A tryptophan, with the broadest side chain a protein can offer, sits on a loop of our target, just ahead of a short strand and a run of helices. The target is a DUF1376 domain-containing protein from Acidithiobacillus, and the binder is a 70-residue minibinder. The structures and every gain or loss in binding here are computed, and none has been checked by measurement.

Target sequence: MIPIEPYLTELSAIDPPIPLGTDLRCERWFNLDIVSLQNSEFIHTANPAEFMAGFLLWTRSFHQVPADSLPNNEAILSKLAGGYNYQSASWKKIRTMALHGWALCSDNRLYHPMVTDAILEILHPTGKRGRK

Starting binder: DIKKLFEALKKRDFDEARKVLKKMIKKGISEEEVFFDLFLYALEVGSEEGDYRGNFYVLIEALDLFKKYQ

Here is the predicted structure of the unmutated complex.
């Protein structure tokens, strides 16, 4: 039997930081805070496979609904992180670092503060967008 | 090699990019290592130019070339 299992099994009372139903699939860009990223524990700790998986999760969450969110479903998470089989040794070796910083909220979805900040900027702009 | 790959992708010369990528893979460099090295090189170039625009687009183009991530 290969059930679809949640990655995190504990209930969360944390309110999602992004409004329900936020849909940015028509948007092409969000701002990454390069200074925060370059100084992060993640960039200094992750090996290449972990980095790529984490990067894919960040960027692919942008077009989930709500934006920023990932389903609490390990089969889906492993696929979004790079086409992994969630039962594989390869996924199990990298999943903790790939999901570093993602937090479970009361809607049973995962949110990441770097993506949250970028999306809130889109929703509530304080200046020019589009850092091309 | 990473410099050559970055420049080929930036010029949208995908034939040259595929050739360079294939050589790197034959040398035992994984697609994940190529991606990470492209990211780091894009940061270096952007820091030197004071402009990061267009440099990270190279990463999107690289994903299109990676067999494992299609």
């Amino acid at each position: 039997m290969i059930p679809i299992e949640p990655y995190l099994t504990e209930l969360s009372a944390i309110d999602p930081p992004i409004p329900l139903g936020t849909d940015l699939r028509c948007e092409r860009w969000f701002n990454l805070d390069i200074v925060s990223l370059q100084n992060s524990e993640f960039i200094h700790t992750a090996n290449p496979a972990e980095f790529m998986a984490g990067f894919l999760l960040w960027t692919r969450s942008f077009h989930q609904v709500p934006a920023d969110s990932l389903p609490n479903n390990e089969a889906i998470l492993s696929k979004l992180a790079g086409g992994y089989n969630y039962q594989s040794a390869s996924w199990k070796k990298i999943r903790t670092m790939a999901l570093h910083g993602w937090a479970l909220c009361s809607d049973n979805r995962l949110y990441h503060p770097m993506v949250t900040d970028a999306i809130l900027e889109i929703l509530h702009p304080t200046g020019k967008r589009g850092r091309k | 090699d990473i410099k050559k790959l970055f420049e080929a992708l930036k010029k949208r010369d995908f034939d040259e990019a595929r050739k360079v990528l294939k050589k790197m893979i034959k040398k035992g460099i994984s697609e994940e290592e190529v991606f990470f090295d492209l990211f780091l090189y894009a940061l270096e170039v952007g820091s030197e130019e004071g402009d990061y625009r267009g440099n990270f687009y190279v990463l999107i183009e690289a994903l299109d070339l990676f067999k494992k991530y299609q």

Each variant is compared with the template, the best design so far. The starting template cannot be placed reliably on the target, so its contacts are unknown.

Is F36I, which puts a smaller, branched side chain in the binder's third helix, tolerated without loss of affinity?

Result: No, predicted affinity drops. This variant cannot be placed either, so contacts offer no explanation.

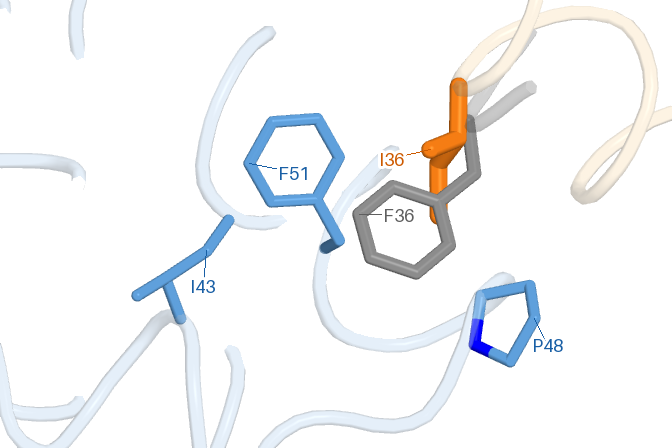
F36I near target Ile43, Pro48 and Phe51, with the old side chain gray, the new one orange and target residues blue. The close-ups each come from a single predicted structure, whose polar contacts are dashed; some don't hold up in repeat predictions, and the text doesn't count them.

What is the net effect of F35N, which trades the neighboring aromatic ring for a polar amide?

Result: A net loss in predicted binding. The placement stays uncertain, though losing hydrophobic surface is a plausible cause.

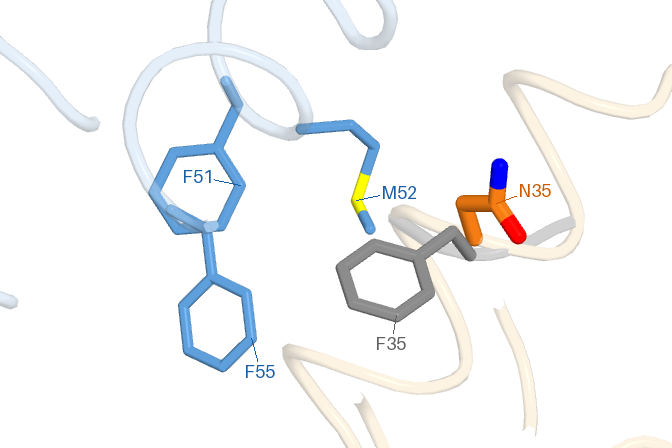
F35N near target Phe51, Met52 and Phe55.

What happens to affinity when D51E lengthens an acidic side chain in a binder loop?

Result: Predicted affinity holds about steady. The charge is the same, and the binder still finds no definite position.

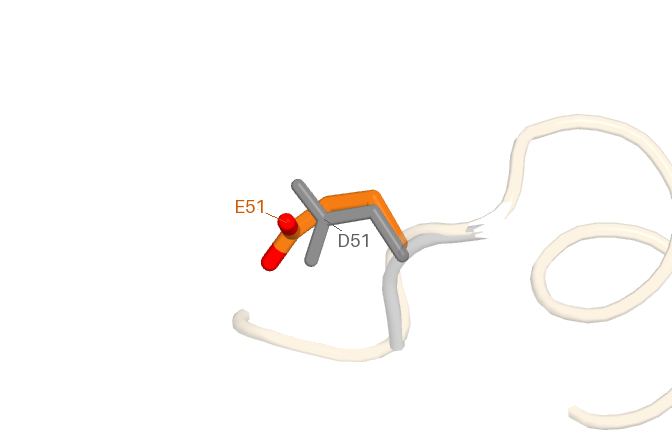
D51E with the binders superposed and no target residue close enough to draw.

What should we expect from D51A, which cuts that side chain to a methyl group?

Result: Binding is likely improved, and this becomes the template. The binder now takes a definite position, although its Ala51 makes no lasting contact. Since glutamate brought no gain, shedding the acid may be what helps.

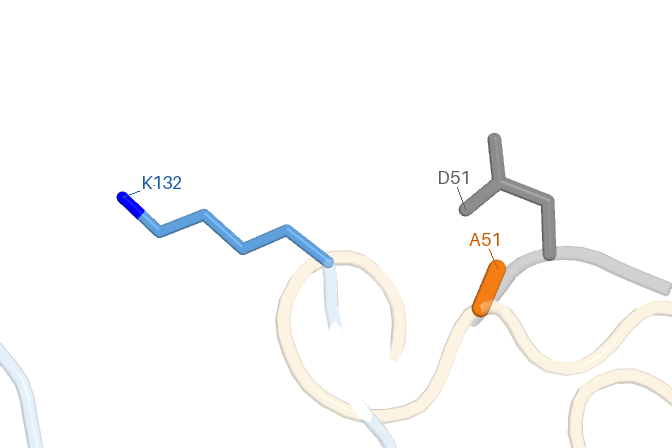
D51A near target Lys132.

Do F56Y and Y57L together hurt binding? In the binder's fourth helix, Phe56 rests against target Ile34, and Tyr57 against target Trp29, our opening tryptophan.

Result: Yes, they hurt predicted binding, and the placement becomes uncertain. Either the added hydroxyl or the lost ring could be responsible.

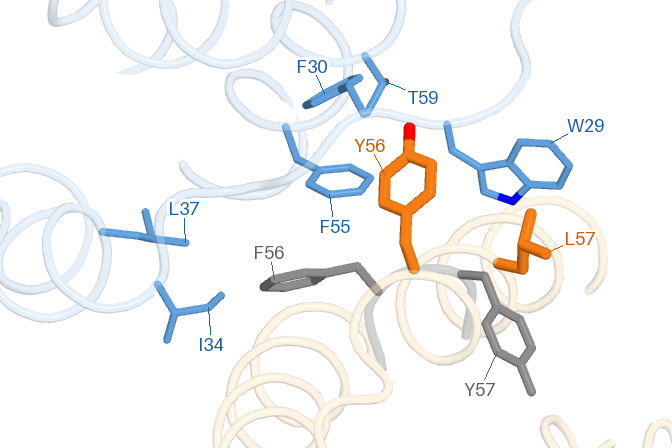
F56Y and Y57L near target Trp29, Phe30, Ile34 and Phe55.

Would R53D bind more weakly or more strongly? Arg53, on the binder's strand, lies against target Asn31 and hydrogen-bonds to it.

Result: More weakly, most likely, with no dependable pose. A short acid probably cannot reproduce arginine's reach or its hydrogen-bond donation.

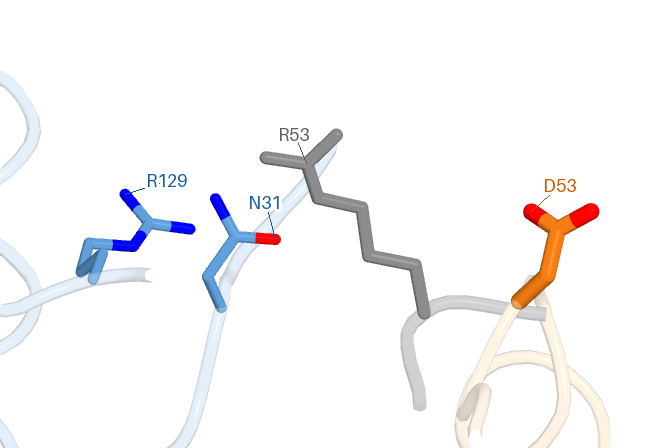
R53D, laid onto the template's pose, near target Asn31 and Arg129.

Is the pair F35E and F56Q tolerated? Binder Phe35 nestles among target Phe51, Met52 and Phe55, while binder Phe56 meets target Ile34.

Result: No, predicted affinity falls sharply, and the pose is lost. Polar groups probably suit these greasy surfaces poorly. We cannot divide the blame, though the earlier F35N also fared badly.

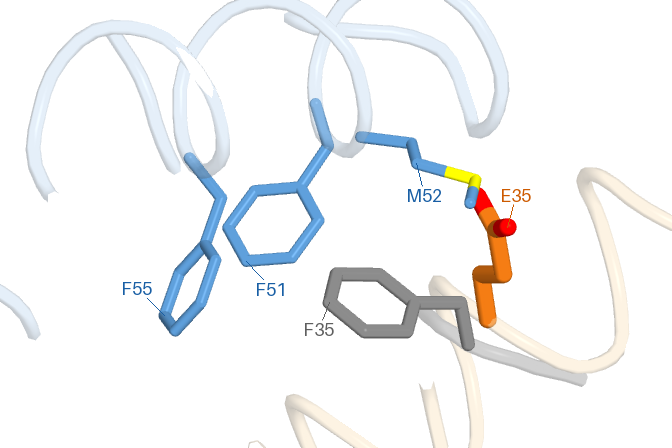
F35E, laid onto the template's pose, near target Phe51, Met52 and Phe55.

What is the net effect of F56V alone, which leaves a smaller hydrophobic group where the ring meets target Ile34?

Result: A net loss in modelled binding, again without a reliable placement. Valine may give up the ring's packing while offering nothing in exchange.

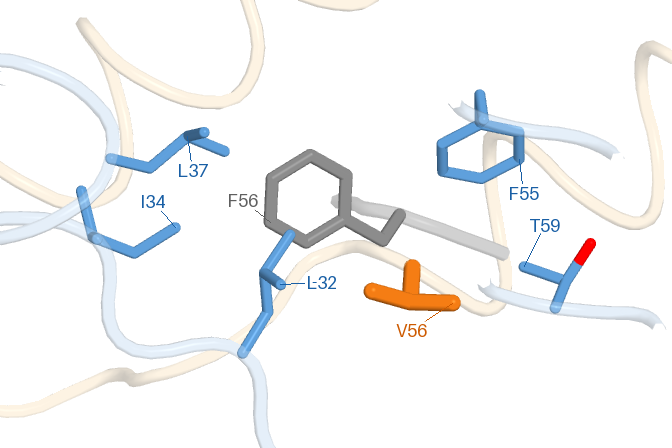
F56V near target Leu32, Ile34, Leu37 and Phe55.

What happens to affinity with E32D and F66M? Binder Glu32 lies along target Pro48, Ala49 and Met52, and binder Phe66 also touches that methionine.

Result: Predicted affinity falls, and the pose becomes unclear. Both swaps may thin the cover over target Met52, but neither is tested alone.

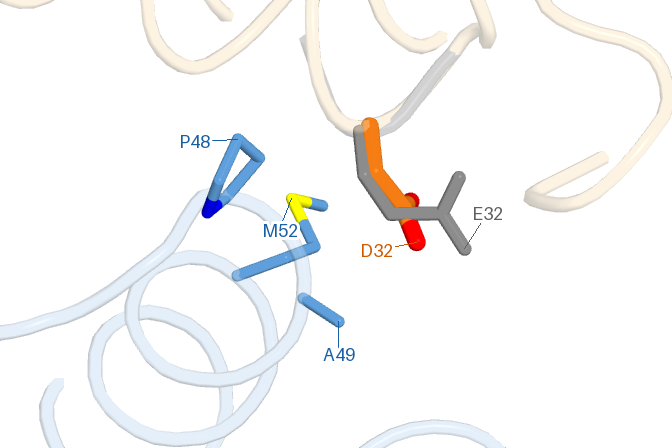
E32D near target Pro48, Ala49 and Met52.

What should we expect from Y52K with G54L? Binder Tyr52 leans on target Ile34, while Gly54, on the binder's strand, has no persistent partner.

Result: Binding is likely improved, and both swaps enter the template. Binder Lys52 and Leu54 make backbone-to-backbone hydrogen bonds with target Ile34 and Leu32, respectively, and Leu54 packs against target Ile34 and Leu37. Binder Asn55 gains a hydrogen bond to target Asn31 and binder Phe56 reaches target Phe55, though binder Phe66 leaves target Met52. The pattern suggests two strands pairing edge to edge, but neither swap can take sole credit.

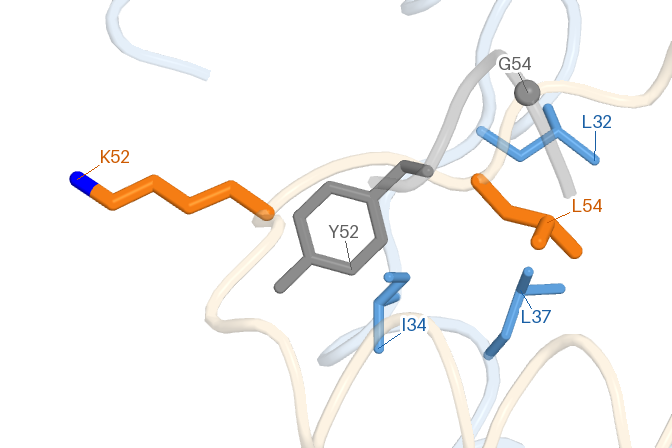
G54L and Y52K, with the binders superposed, near target Leu32, Ile34 and Leu37.

Does Y57R hurt binding, given that the binder's tyrosine lies against target Trp29?

Result: No, it is predicted to help greatly, and it joins the template. Arg57 keeps the tryptophan contact, perhaps with a cation–π attraction between its positive charge and the ring. Binder Phe56 gains a backbone hydrogen bond with target Phe30, binder Ser47 bonds to target Gln38, and binder Asn55 settles against target Asn31. Binder Tyr69 loses touch with target Gly82. Better seating of the whole interface may contribute.

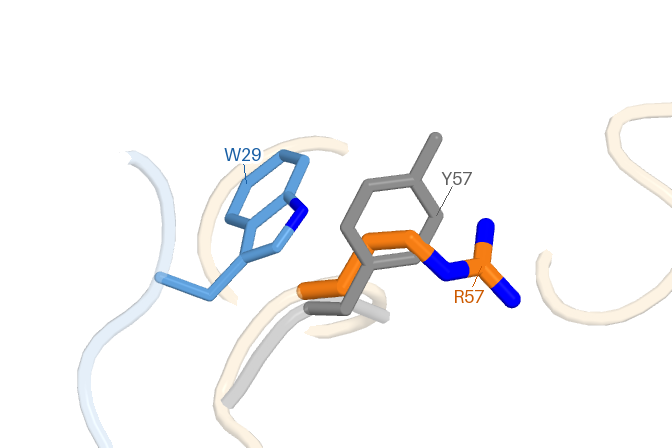
Y57R beside target Trp29.

Would A51E bind more weakly or more strongly? The binder's alanine now just grazes target Ile34.

Result: Far more weakly, by prediction. Glutamate also only grazes Ile34. Binder Asn55 loses its packing on target Asn31, while binder Leu63 gains target Phe55. These small shifts hardly explain so large a loss, but alanine has now beaten both acids, suggesting that negative charge is unwelcome here.

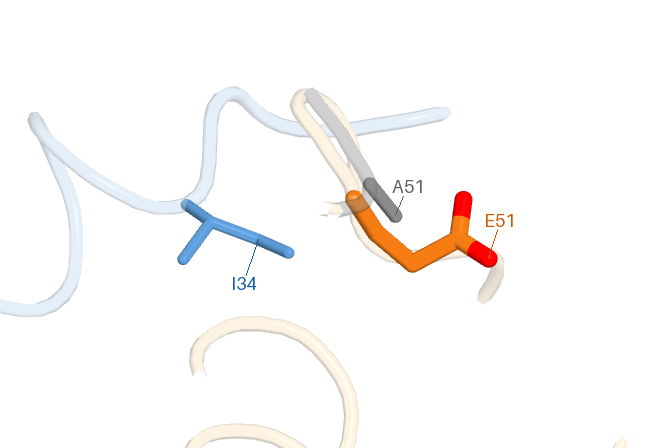
A51E beside target Ile34.

Is F56T tolerated? Besides its backbone bond to target Phe30, binder Phe56 now touches target Phe30, Leu32, Phe55, Trp58 and Thr59.

Result: Yes, predicted affinity even improves, and the template takes the swap. Thr56 gives up Trp58 and Thr59, keeps the other contacts, and adds a side-chain hydrogen bond to the backbone of target Phe30. Binder Ile60 picks up target Thr59, while binder Arg53 and Asn55 lose packing on target Leu32 and Asn31, respectively. A small, well-placed hydroxyl may repay the lost ring. Similarly shaped valine has no hydroxyl, although it, like tyrosine and glutamine, was tried on an earlier template.

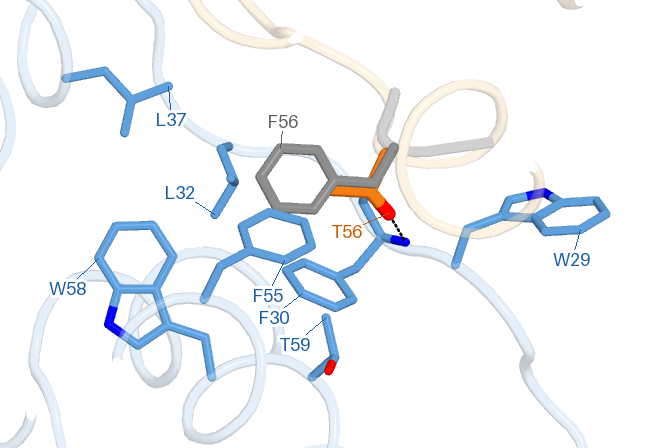
F56T near target Phe30, Leu32, Phe55, Trp58 and Thr59.

What is the net effect of N55S, which shortens the binder side chain that hydrogen-bonds to target Asn31?

Result: No clear net effect is predicted, so asparagine stays. Serine loses the bond and only brushes target Trp29, Phe30 and Asn31, while binder Arg53 comes against target Glu121. The bond may be worth little, or the new contact may offset it.

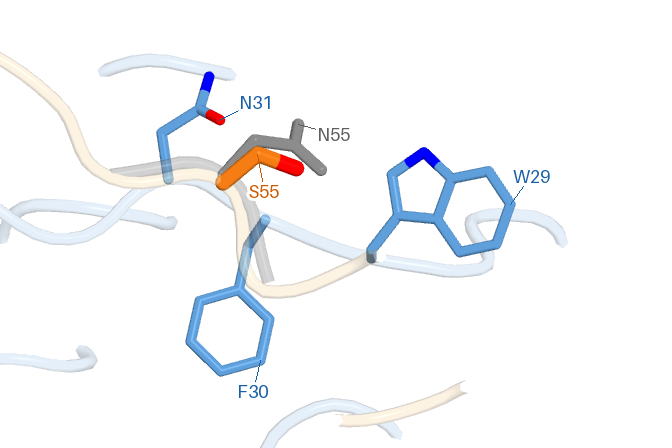
N55S near target Trp29, Phe30 and Asn31.

What happens to affinity when G46A adds a methyl group to the binder's third helix, where glycine skims target Ile34?

Result: Predicted affinity holds about steady, and the template keeps glycine. Alanine touches Ile34 just as lightly, probably burying little more surface. Binder Arg53 gains contact with target Leu32 and Glu121, to no evident benefit.

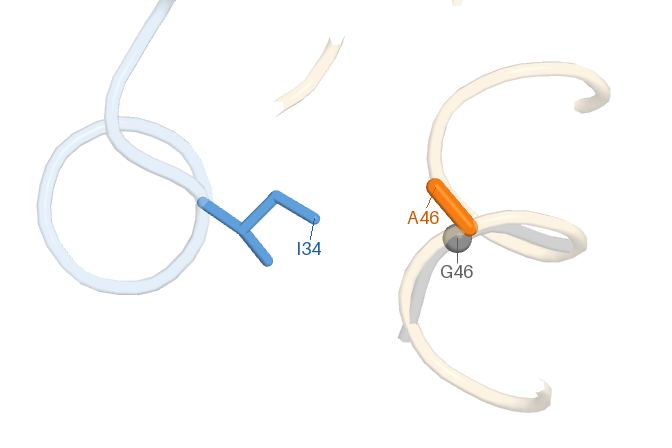
G46A beside target Ile34.

What should we expect from L54P? Binder Leu54 shares a backbone hydrogen bond with target Leu32 and covers target Ile34 and Leu37.

Result: Binding is likely to be severely impaired. Proline touches target Leu32 and Ile34, but the backbone bond disappears. So do the hydrogen bonds from binder Ser47 to target Gln38 and binder Asn55 to target Asn31, and the backbone bond from binder Thr56 to target Phe30. New packing by binder Leu40 on target Ile43 and binder Ile60 on target Phe55 does not compensate. Proline has no backbone NH to donate, so it probably unzips the paired strands.

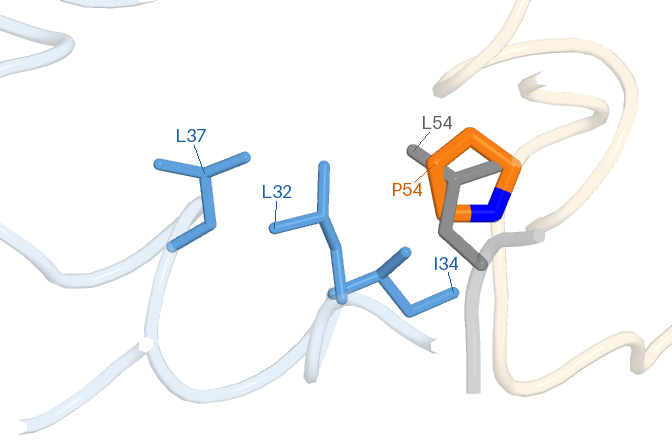
L54P near target Leu32, Ile34 and Leu37.

Does I29L hurt binding, at a binder loop position with no regular target contact?

Result: No, predicted binding is essentially unchanged, and isoleucine stays. Leucine makes no lasting contact either, as we might expect of a mild swap away from the interface, though binder Arg53 again comes against target Glu121.

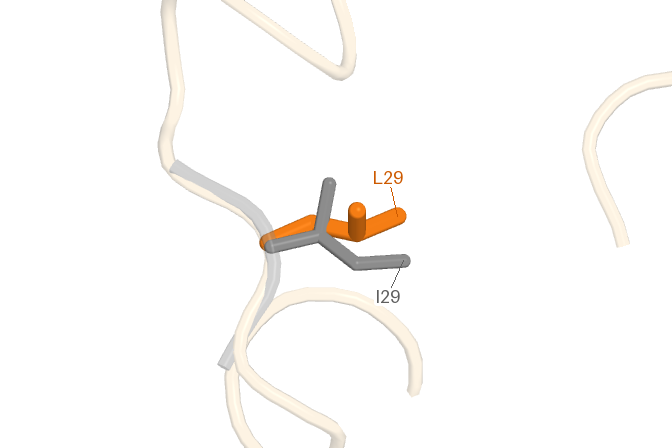
I29L, with no target residue close enough to draw.

The best design overall carries D51A, Y52K, G54L, F56T and Y57R. It is predicted to bind far better than the start, with a confidently modelled interface.

Final binder: DIKKLFEALKKRDFDEARKVLKKMIKKGISEEEVFFDLFLYALEVGSEEGAKRLNTRVLIEALDLFKKYQ

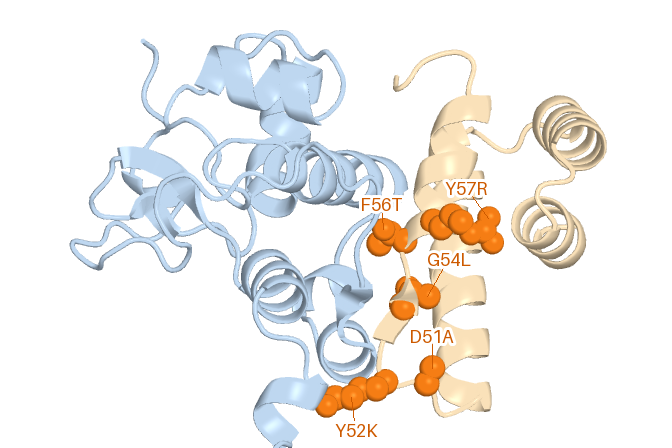
The final complex, with the target pale blue, the binder pale orange and side chains that differ from the start as orange spheres.

So what does this target want? The predictions favor a binder strand whose backbone pairs with target Phe30, Leu32 and Ile34, through binder positions 56, 54 and 52. Leucine suits position 54, covering target Ile34 and Leu37, and threonine suits 56, adding its own hydrogen bond. Arginine is favored at 57, against target Trp29, and at 53, where the final model shows salt bridges to target Asp33 and Glu121.

They also favor hydrophobic cover for the target's helices. Binder Phe35, Phe36, Phe39, Leu59, Leu63 and Phe66 share the patch around target Phe51, Met52 and Phe55, although several are never varied alone. Binder positions 29, 46 and 55 accept the mild swaps tried. Position 51 does best with small, neutral alanine. The predictions warn against acids at 51 and 53, proline at 54, and giving up the rings at 35 and 36.